Researcher: The target is a UxaA family hydrolase from Microbacterium sp.

Target sequence: MPTHTREDAIELARAGLILLDPTDNCYVVTRDVNAGSVVDVGGDPWTVAVPLTPGHKIARRTIEPGEIVTKLAVPIGVATVPIARFEHIHLHNLTSQYIPTHERGDVPPESE

Starting minibinder: PEYLNEEEMLVVMTAQLKYLLGKKGYSLEEAMEKINKAMAPYSANFSEEEMAKLWQIVLKVMH

Predicted structure:
């Protein structure tokens, strides 16, 4: 997978992120991050817009409306608006109602 | 050094858990026990409490 071979798992982990599957379009957060922080993600700066805790997801790349978001290669929802790289993925921009029931993964929490 | 830091531990624990659960025949509890045993030479610098916190993170990430 081209994207996996270009991202170092240790560099992601230093930034507080894990890519669970090379095909995922989201990272999963591994530690508390504060809003306003700037975190270096392998030479690419992430300016944290909202506080996040372990288990939350951010976009790996731009995600267009209608795109399926995957975690551990399992569909978890469909983007309802454009989601920018590093933007928090949650109920304000993701819905699970369009995921086929036999493939449904985790549903985003309704609130923090 | 042979000991792993927190970031390396999270990467290795997550990758191993994904692998063992995907191989079938391992329950979550069995996979965690095997990982703890295999990693002991590299993780002696973490207390039992610190290991429990690392596992909480891994399980939240994988959920």
């Amino acid at each position: 997978m081209p994207t996996h071979t270009r991202e170092d798992a240790i560099e992601l982990a230093r930034a507080g992120l894990i890519l669970l599957d090379p095909t995922d379009n989201c990272y999963v957060v591994t530690r508390d991050v504060n809003a306003g922080s700037v975190v270096d993600v392998g030479g690419d700066p992430w300016t944290v817009a909202v506080p996040l805790t372990p288990g939350h997801k951010i976009a790996r790349r731009t995600i267009e409306p209608g795109e399926i978001v995957t975690k551990l290669a399992v569909p978890i929802g469909v983007a309802t608006v454009p989601i920018a790289r590093f933007e928090h993925i949650h109920l304000h921009n993701l819905t699970s109602q369009y995921i086929p029931t036999h493939e449904r993964g985790d549903v985003p929490p309704e609130s923090e | 050094p042979e000991y792993l830091n927190e970031e390396e531990m999270l990467v290795v624990m997550t990758a191993q858990l994904k692998y063992l659960l995907g191989k079938k025949g391992y329950s979550l509890e069995e996979a965690m026990e095997k990982i703890n045993k295999a990693m002991a030479p590299y993780s002696a610098n973490f207390s039992e409490e610190e290991m429990a916190k690392l596992w909480q993170i891994v399980l939240k990430v994988m959920h």

Every structure and outcome here is a prediction, with no binding measurements behind it.

What happens when the binder takes E8Q and K18L, both in helix 1?

Modeller: Predicted affinity falls sharply. Binder E8 originally rests against target I10, while K18 forms a salt bridge with target D21, hydrogen-bonds to the L20 backbone and touches L72. The variant has no reliable pose. Leucine cannot make those polar bonds, a likely cost, though E8Q may contribute.

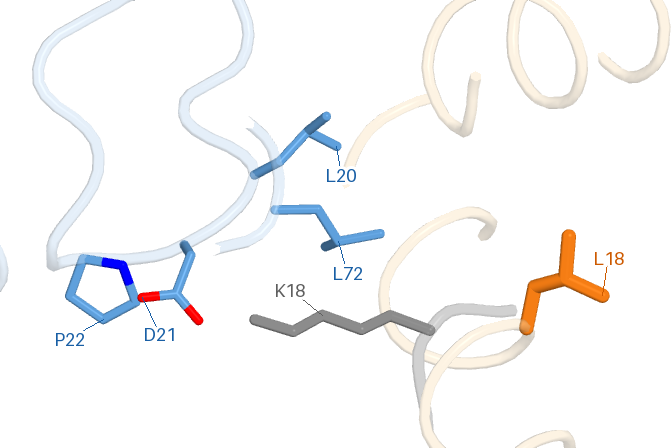
K18L on the earlier pose near target L20, D21 and L72, with the old side chain gray, the new one orange and target residues blue. Only one of the repeated predictions is pictured each time, with dashes for its possible hydrogen bonds; a bond that most other predictions lack is treated as absent in the text.

Researcher: With the starting design still the template, what about K60I and V61I in helix 3?

Modeller: The modelled interaction gets much weaker. Position 60 still meets target P54, but position 61 loses target L20 and T30, keeping V28 and its backbone hydrogen bond to K71. The pose shifts, and helix 1 trades contacts, with binder E8 leaving target I10 for a salt bridge to R6. Isoleucine may fit poorly where valine sits.

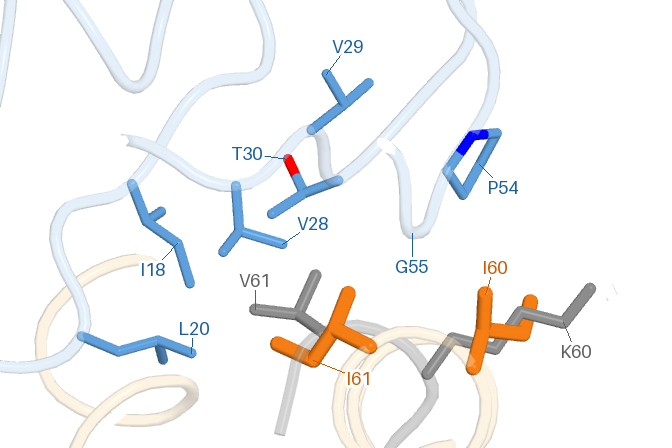
V61I and K60I beside target L20, V28, T30 and P54.

Researcher: And E8L with K60N?

Modeller: That variant is predicted to bind far more weakly and cannot be placed with confidence. In the template, these positions touch target I10 and P54. Leucine removes a charge and asparagine shortens the reach, so either could be responsible.

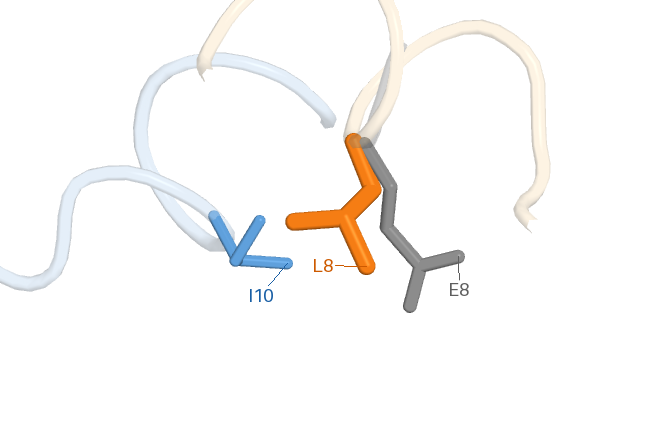
E8L overlaid on the earlier pose beside target I10.

Researcher: How do Q16D in helix 1 and N45D in a loop fare?

Modeller: Predicted affinity rises, and this becomes the template. Neither position touches the target consistently, before or after. The added negative charge might act at a distance, but the contacts do not explain the gain.

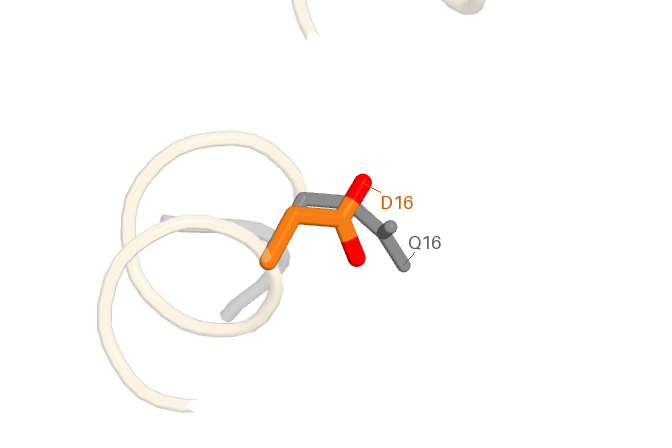
Q16D, with no target residue near enough to draw.

Researcher: What about L4I in the opening loop, V12I in helix 1 and V61L?

Modeller: The modelled interaction becomes far weaker, with no dependable pose. Binder L4 and V12 only graze target R6, whereas V61 nestles against target L20, V28 and T30. Leucine's longer shape may not suit that patch, although this trial does not isolate it.

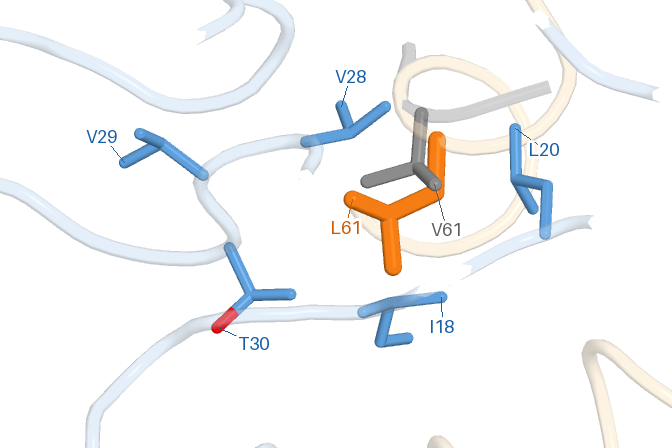
V61L on the earlier pose among target L20, V28 and T30.

Researcher: Suppose helix 1 takes L10V and helix 3 takes M62Q.

Modeller: Predicted affinity drops steeply, and the binder's placement is uncertain. In the template, L10 brushes target I18 and T30, and M62 brushes target L20, K71 and L72. Shrinking one and making the other polar could loosen the interface edge or the binder's own core.

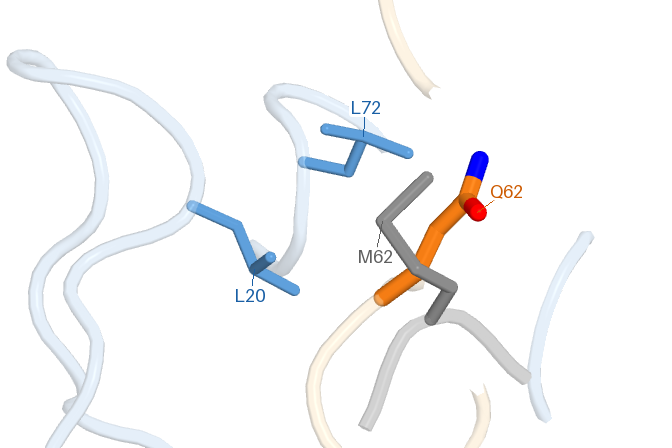
M62Q superimposed on the earlier pose near target L20 and L72.

Researcher: What do V11I in helix 1, I57R in helix 3 and H63S at the C-terminus do?

Modeller: They make the modelled interaction much weaker. Position 11 swaps target A9 for A13 while keeping I10, and position 57 replaces packing against target T30 with a hydrogen bond to its backbone. Serine retains the backbone bond to target K71. Binder L10 and M62 gain packing, but E8 loses target I10. The new contacts apparently fail to compensate for the old.

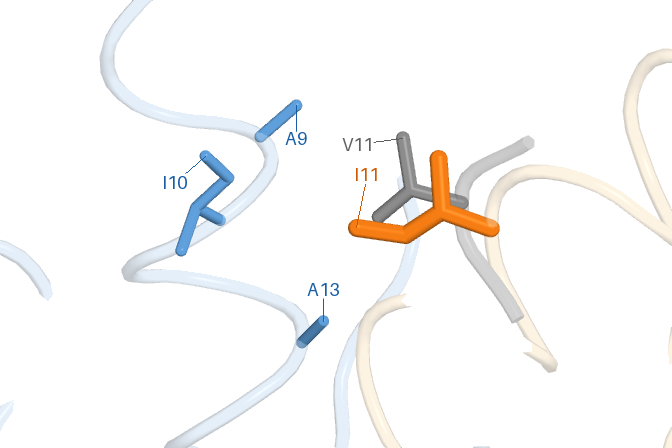
V11I beside target A9, I10 and A13.

Researcher: And E7Q with L10V, both in helix 1?

Modeller: This pair is predicted to bind much more weakly. Position 7 keeps target A13 but moves from R14 to R31, and the new valine meets target T30. Binder V11 leaves target A9 and I10 for A13, while binder I57 picks up target P54. Removing an acid beside an arginine may hurt, as may displacing V11.

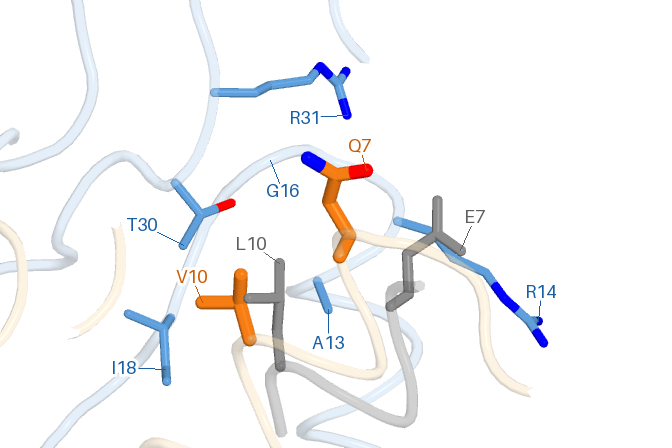
E7Q and L10V with target A13, R14, T30 and R31.

Researcher: How does L4Y with V11R turn out?

Modeller: Predicted affinity falls a long way, and no convincing pose emerges. Binder L4 hardly reaches target R6, but V11 sits against the nonpolar target residues A9 and I10. A long, charged arginine seems ill suited there, though tyrosine may share the blame.

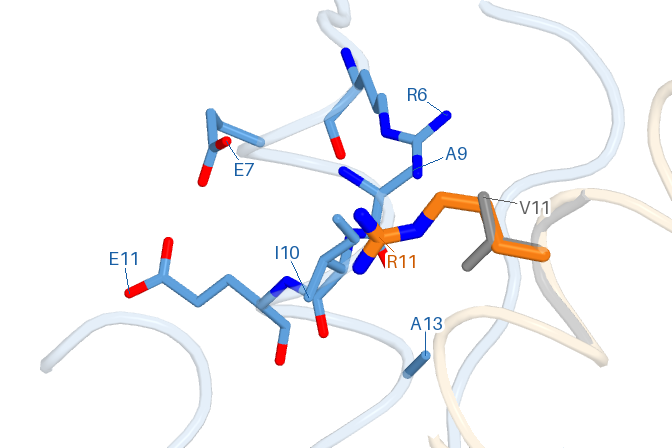
V11R on the earlier pose near target A9, I10 and A13.

Researcher: What about L10F, I57L and K60N together?

Modeller: The modelled interaction is far weaker, leaving the new contacts uncertain. In the template, L10 and I57 both lie by target T30, and K60 touches target P54. Reshaping them together might disturb how helices 1 and 3 share that surface.

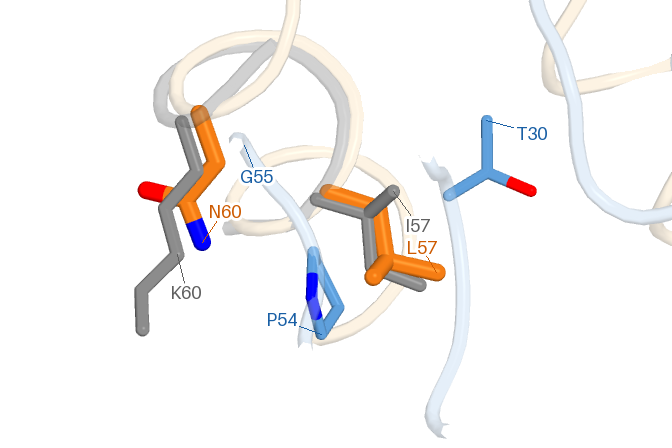
K60N and I57L overlaid on the earlier pose by target T30 and P54.

Researcher: And a trial of L4Q with V12W?

Modeller: Predicted affinity falls. Glutamine loses leucine's faint contact with target R6, and tryptophan, despite its size, only skims that arginine as valine does. The extra bulk seems to add no useful packing.

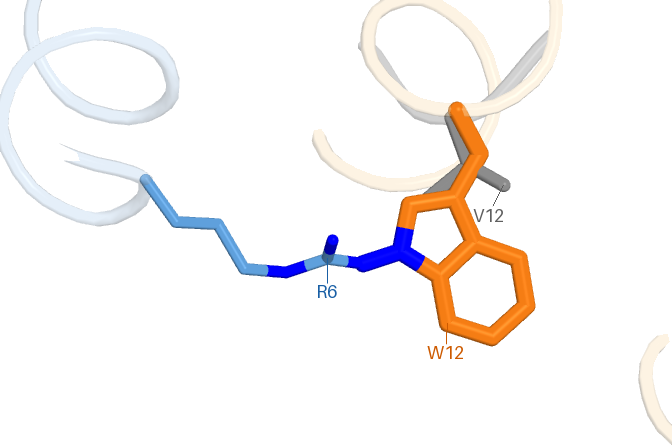
V12W next to target R6.

Researcher: What comes of L4F, E33K in helix 2 and F46I in a loop?

Modeller: The variant is predicted to bind more tightly, so all three edits enter the template. Position 4 still only grazes target R6, and positions 33 and 46 make no lasting target contact. Binder L10 now settles against target T30, suggesting an indirect adjustment that cannot be assigned to one edit.

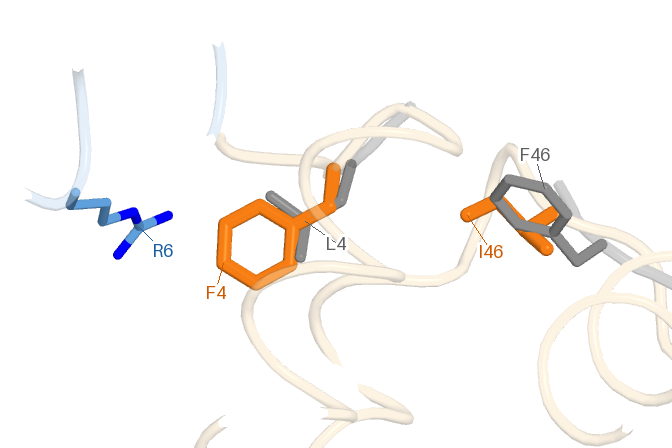
L4F and F46I, shown with target R6.

Researcher: How about I57T and V61I?

Modeller: Predicted affinity falls sharply. Position 57 still touches target T30, and position 61 keeps this template's contacts with target I18, V28, T30 and K71, so the contacts offer no explanation. Threonine's polarity or isoleucine's added bulk might make the same contacts less favorable.

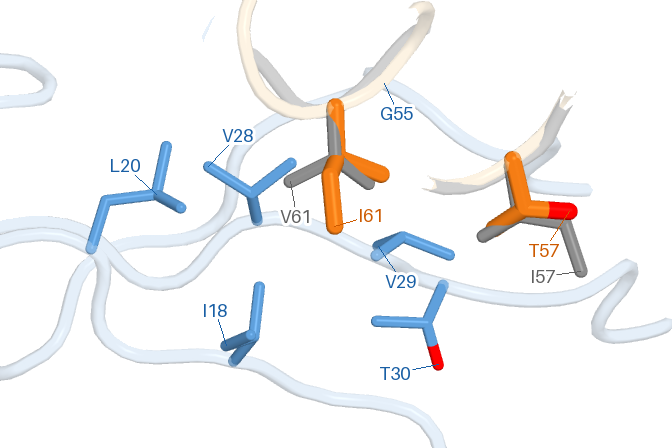
V61I and I57T by target I18, V28 and T30.

Researcher: What happens with F4M, E8K and V61A?

Modeller: The modelled interaction weakens greatly, and the pose is unresolved. Alanine offers less surface than valine to target I18, V28 and T30. E8K reverses a charge beside target I10, where the nearby target R6 might repel it. Neither effect can be separated from F4M.

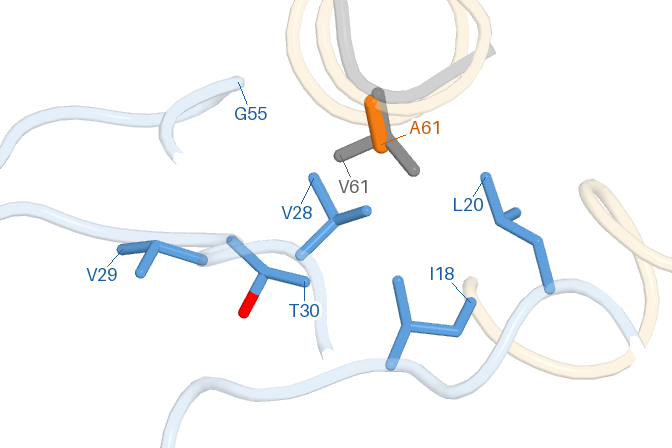
V61A on the earlier pose among target I18, V28 and T30.

Researcher: And T14F in helix 1 with I57L?

Modeller: That design is predicted to bind more weakly. Position 14 adds target L20 to I18, and position 57 adds target P54 to T30. However, binder L10 and V61 both lose target T30, and V61 also loses target I18. The new side chains may gain their contacts at their neighbors' expense.

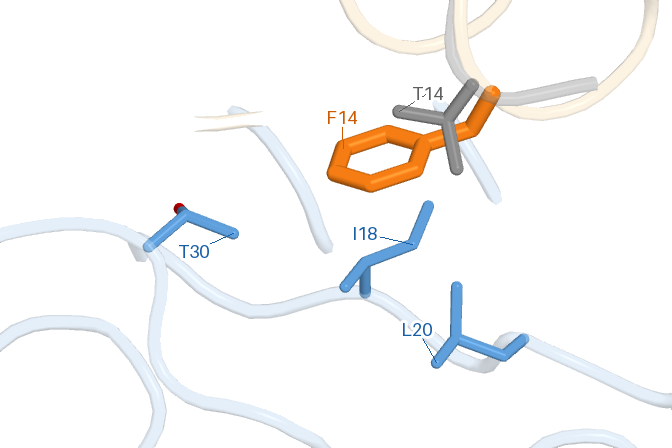
T14F beside target I18, L20 and T30.

Researcher: What do K18E and K60L give?

Modeller: A large fall in predicted affinity, with no trustworthy pose. Glutamate would put a negative charge beside target D21 and cannot donate lysine's hydrogen bond to the target L20 backbone. That is a plausible cause, although K60L also changes the side chain facing target P54.

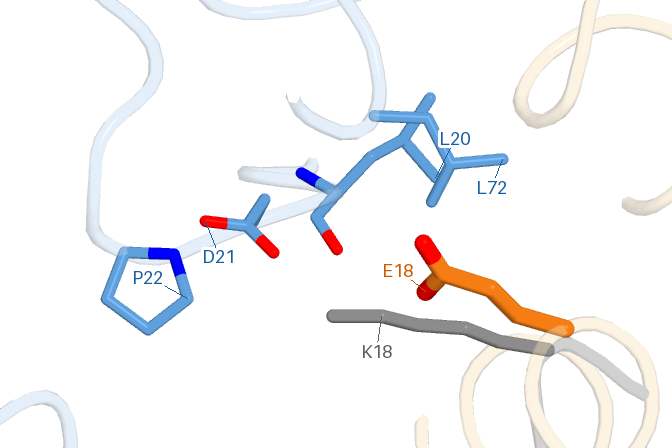
K18E superimposed on the earlier pose near target L20, D21 and L72.

Researcher: What about Y3P in the opening loop and V58I in helix 3?

Modeller: The modelled interaction gets stronger, and the template takes both edits. Neither position has a persistent target contact in either form, while binder K60 loses target P54 and V61 loses target I18. The contacts leave the gain unexplained; proline might stiffen the loop, or isoleucine improve internal packing.

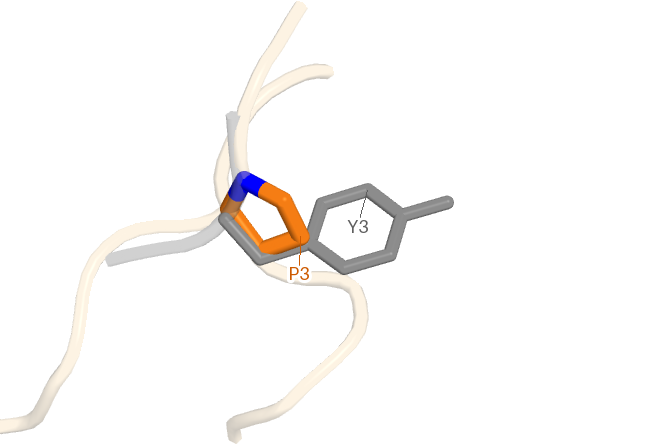
Y3P, with no target residue within drawing distance.

Researcher: And V61Y with H63Y?

Modeller: Predicted binding is far weaker, with no credible placement. In the template, both positions make backbone hydrogen bonds to target K71, and V61 fits against target L20, V28 and T30. Tyrosine is probably too large for that spot, though H63Y may also matter.

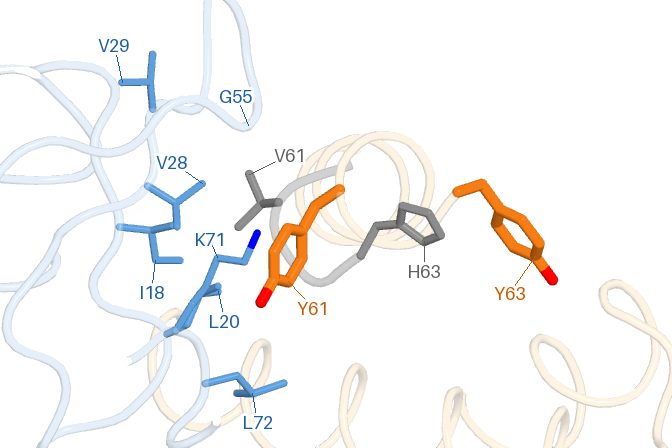
V61Y and H63Y near target L20, V28 and K71.

Researcher: How do E8F and L10F fare?

Modeller: Predicted affinity drops heavily, and the binding geometry is unclear. Binder E8 and L10 already touch target I10 and T30 respectively, so two rigid rings may crowd helix 1 against the target. Losing the acid could contribute too.

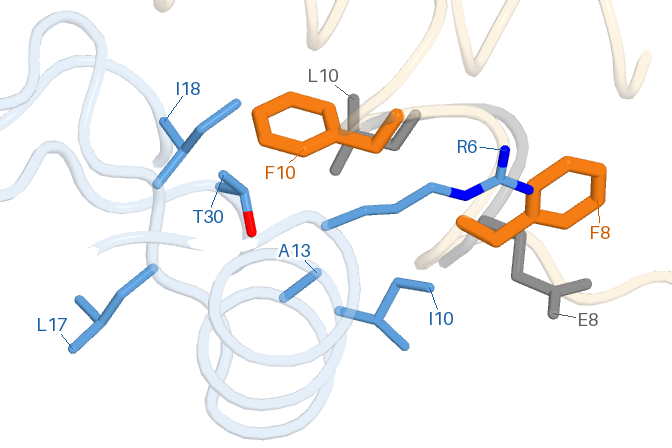
E8F and L10F on the earlier pose with target R6, I10, I18 and T30.

Researcher: Which design is best overall?

Modeller: The template carrying Y3P, L4F, Q16D, E33K, N45D, F46I and V58I. It has a confidently modelled interface and is predicted to bind far more tightly than the start.

Final sequence: PEPFNEEEMLVVMTADLKYLLGKKGYSLEEAMKKINKAMAPYSADISEEEMAKLWQIILKVMH

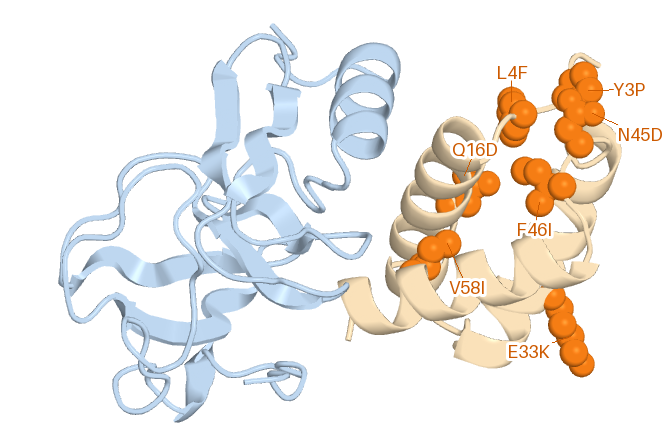
The final complex, with the target pale blue, the binder pale orange and side chains changed from the start as orange spheres.

Researcher: What does this target want from a binder?

Modeller: The predictions favor keeping the original faces of helices 1 and 3. On helix 1, that means lysine at 18 for target D21 and the L20 backbone, valine at 11 for target A9 and I10, and compact threonine at 14 for target I18. Glutamates at 7 and 8 suit the region around target R14 and I10, and leucine at 10 meets target T30.

On helix 3, they favor isoleucine at 57 against target T30 and valine at 61 against target L20, V28 and T30, with backbone bonds from positions 61 and 63 to target K71. Every variant replacing V61, with anything larger or smaller, is predicted to bind far more weakly.

Because edits always come in groups, these preferences are inferences. They argue against adding bulk or altering charge on those faces. The predicted gains come from edits outside the central interface, and of those only F4 ends up packed against the target, at R6.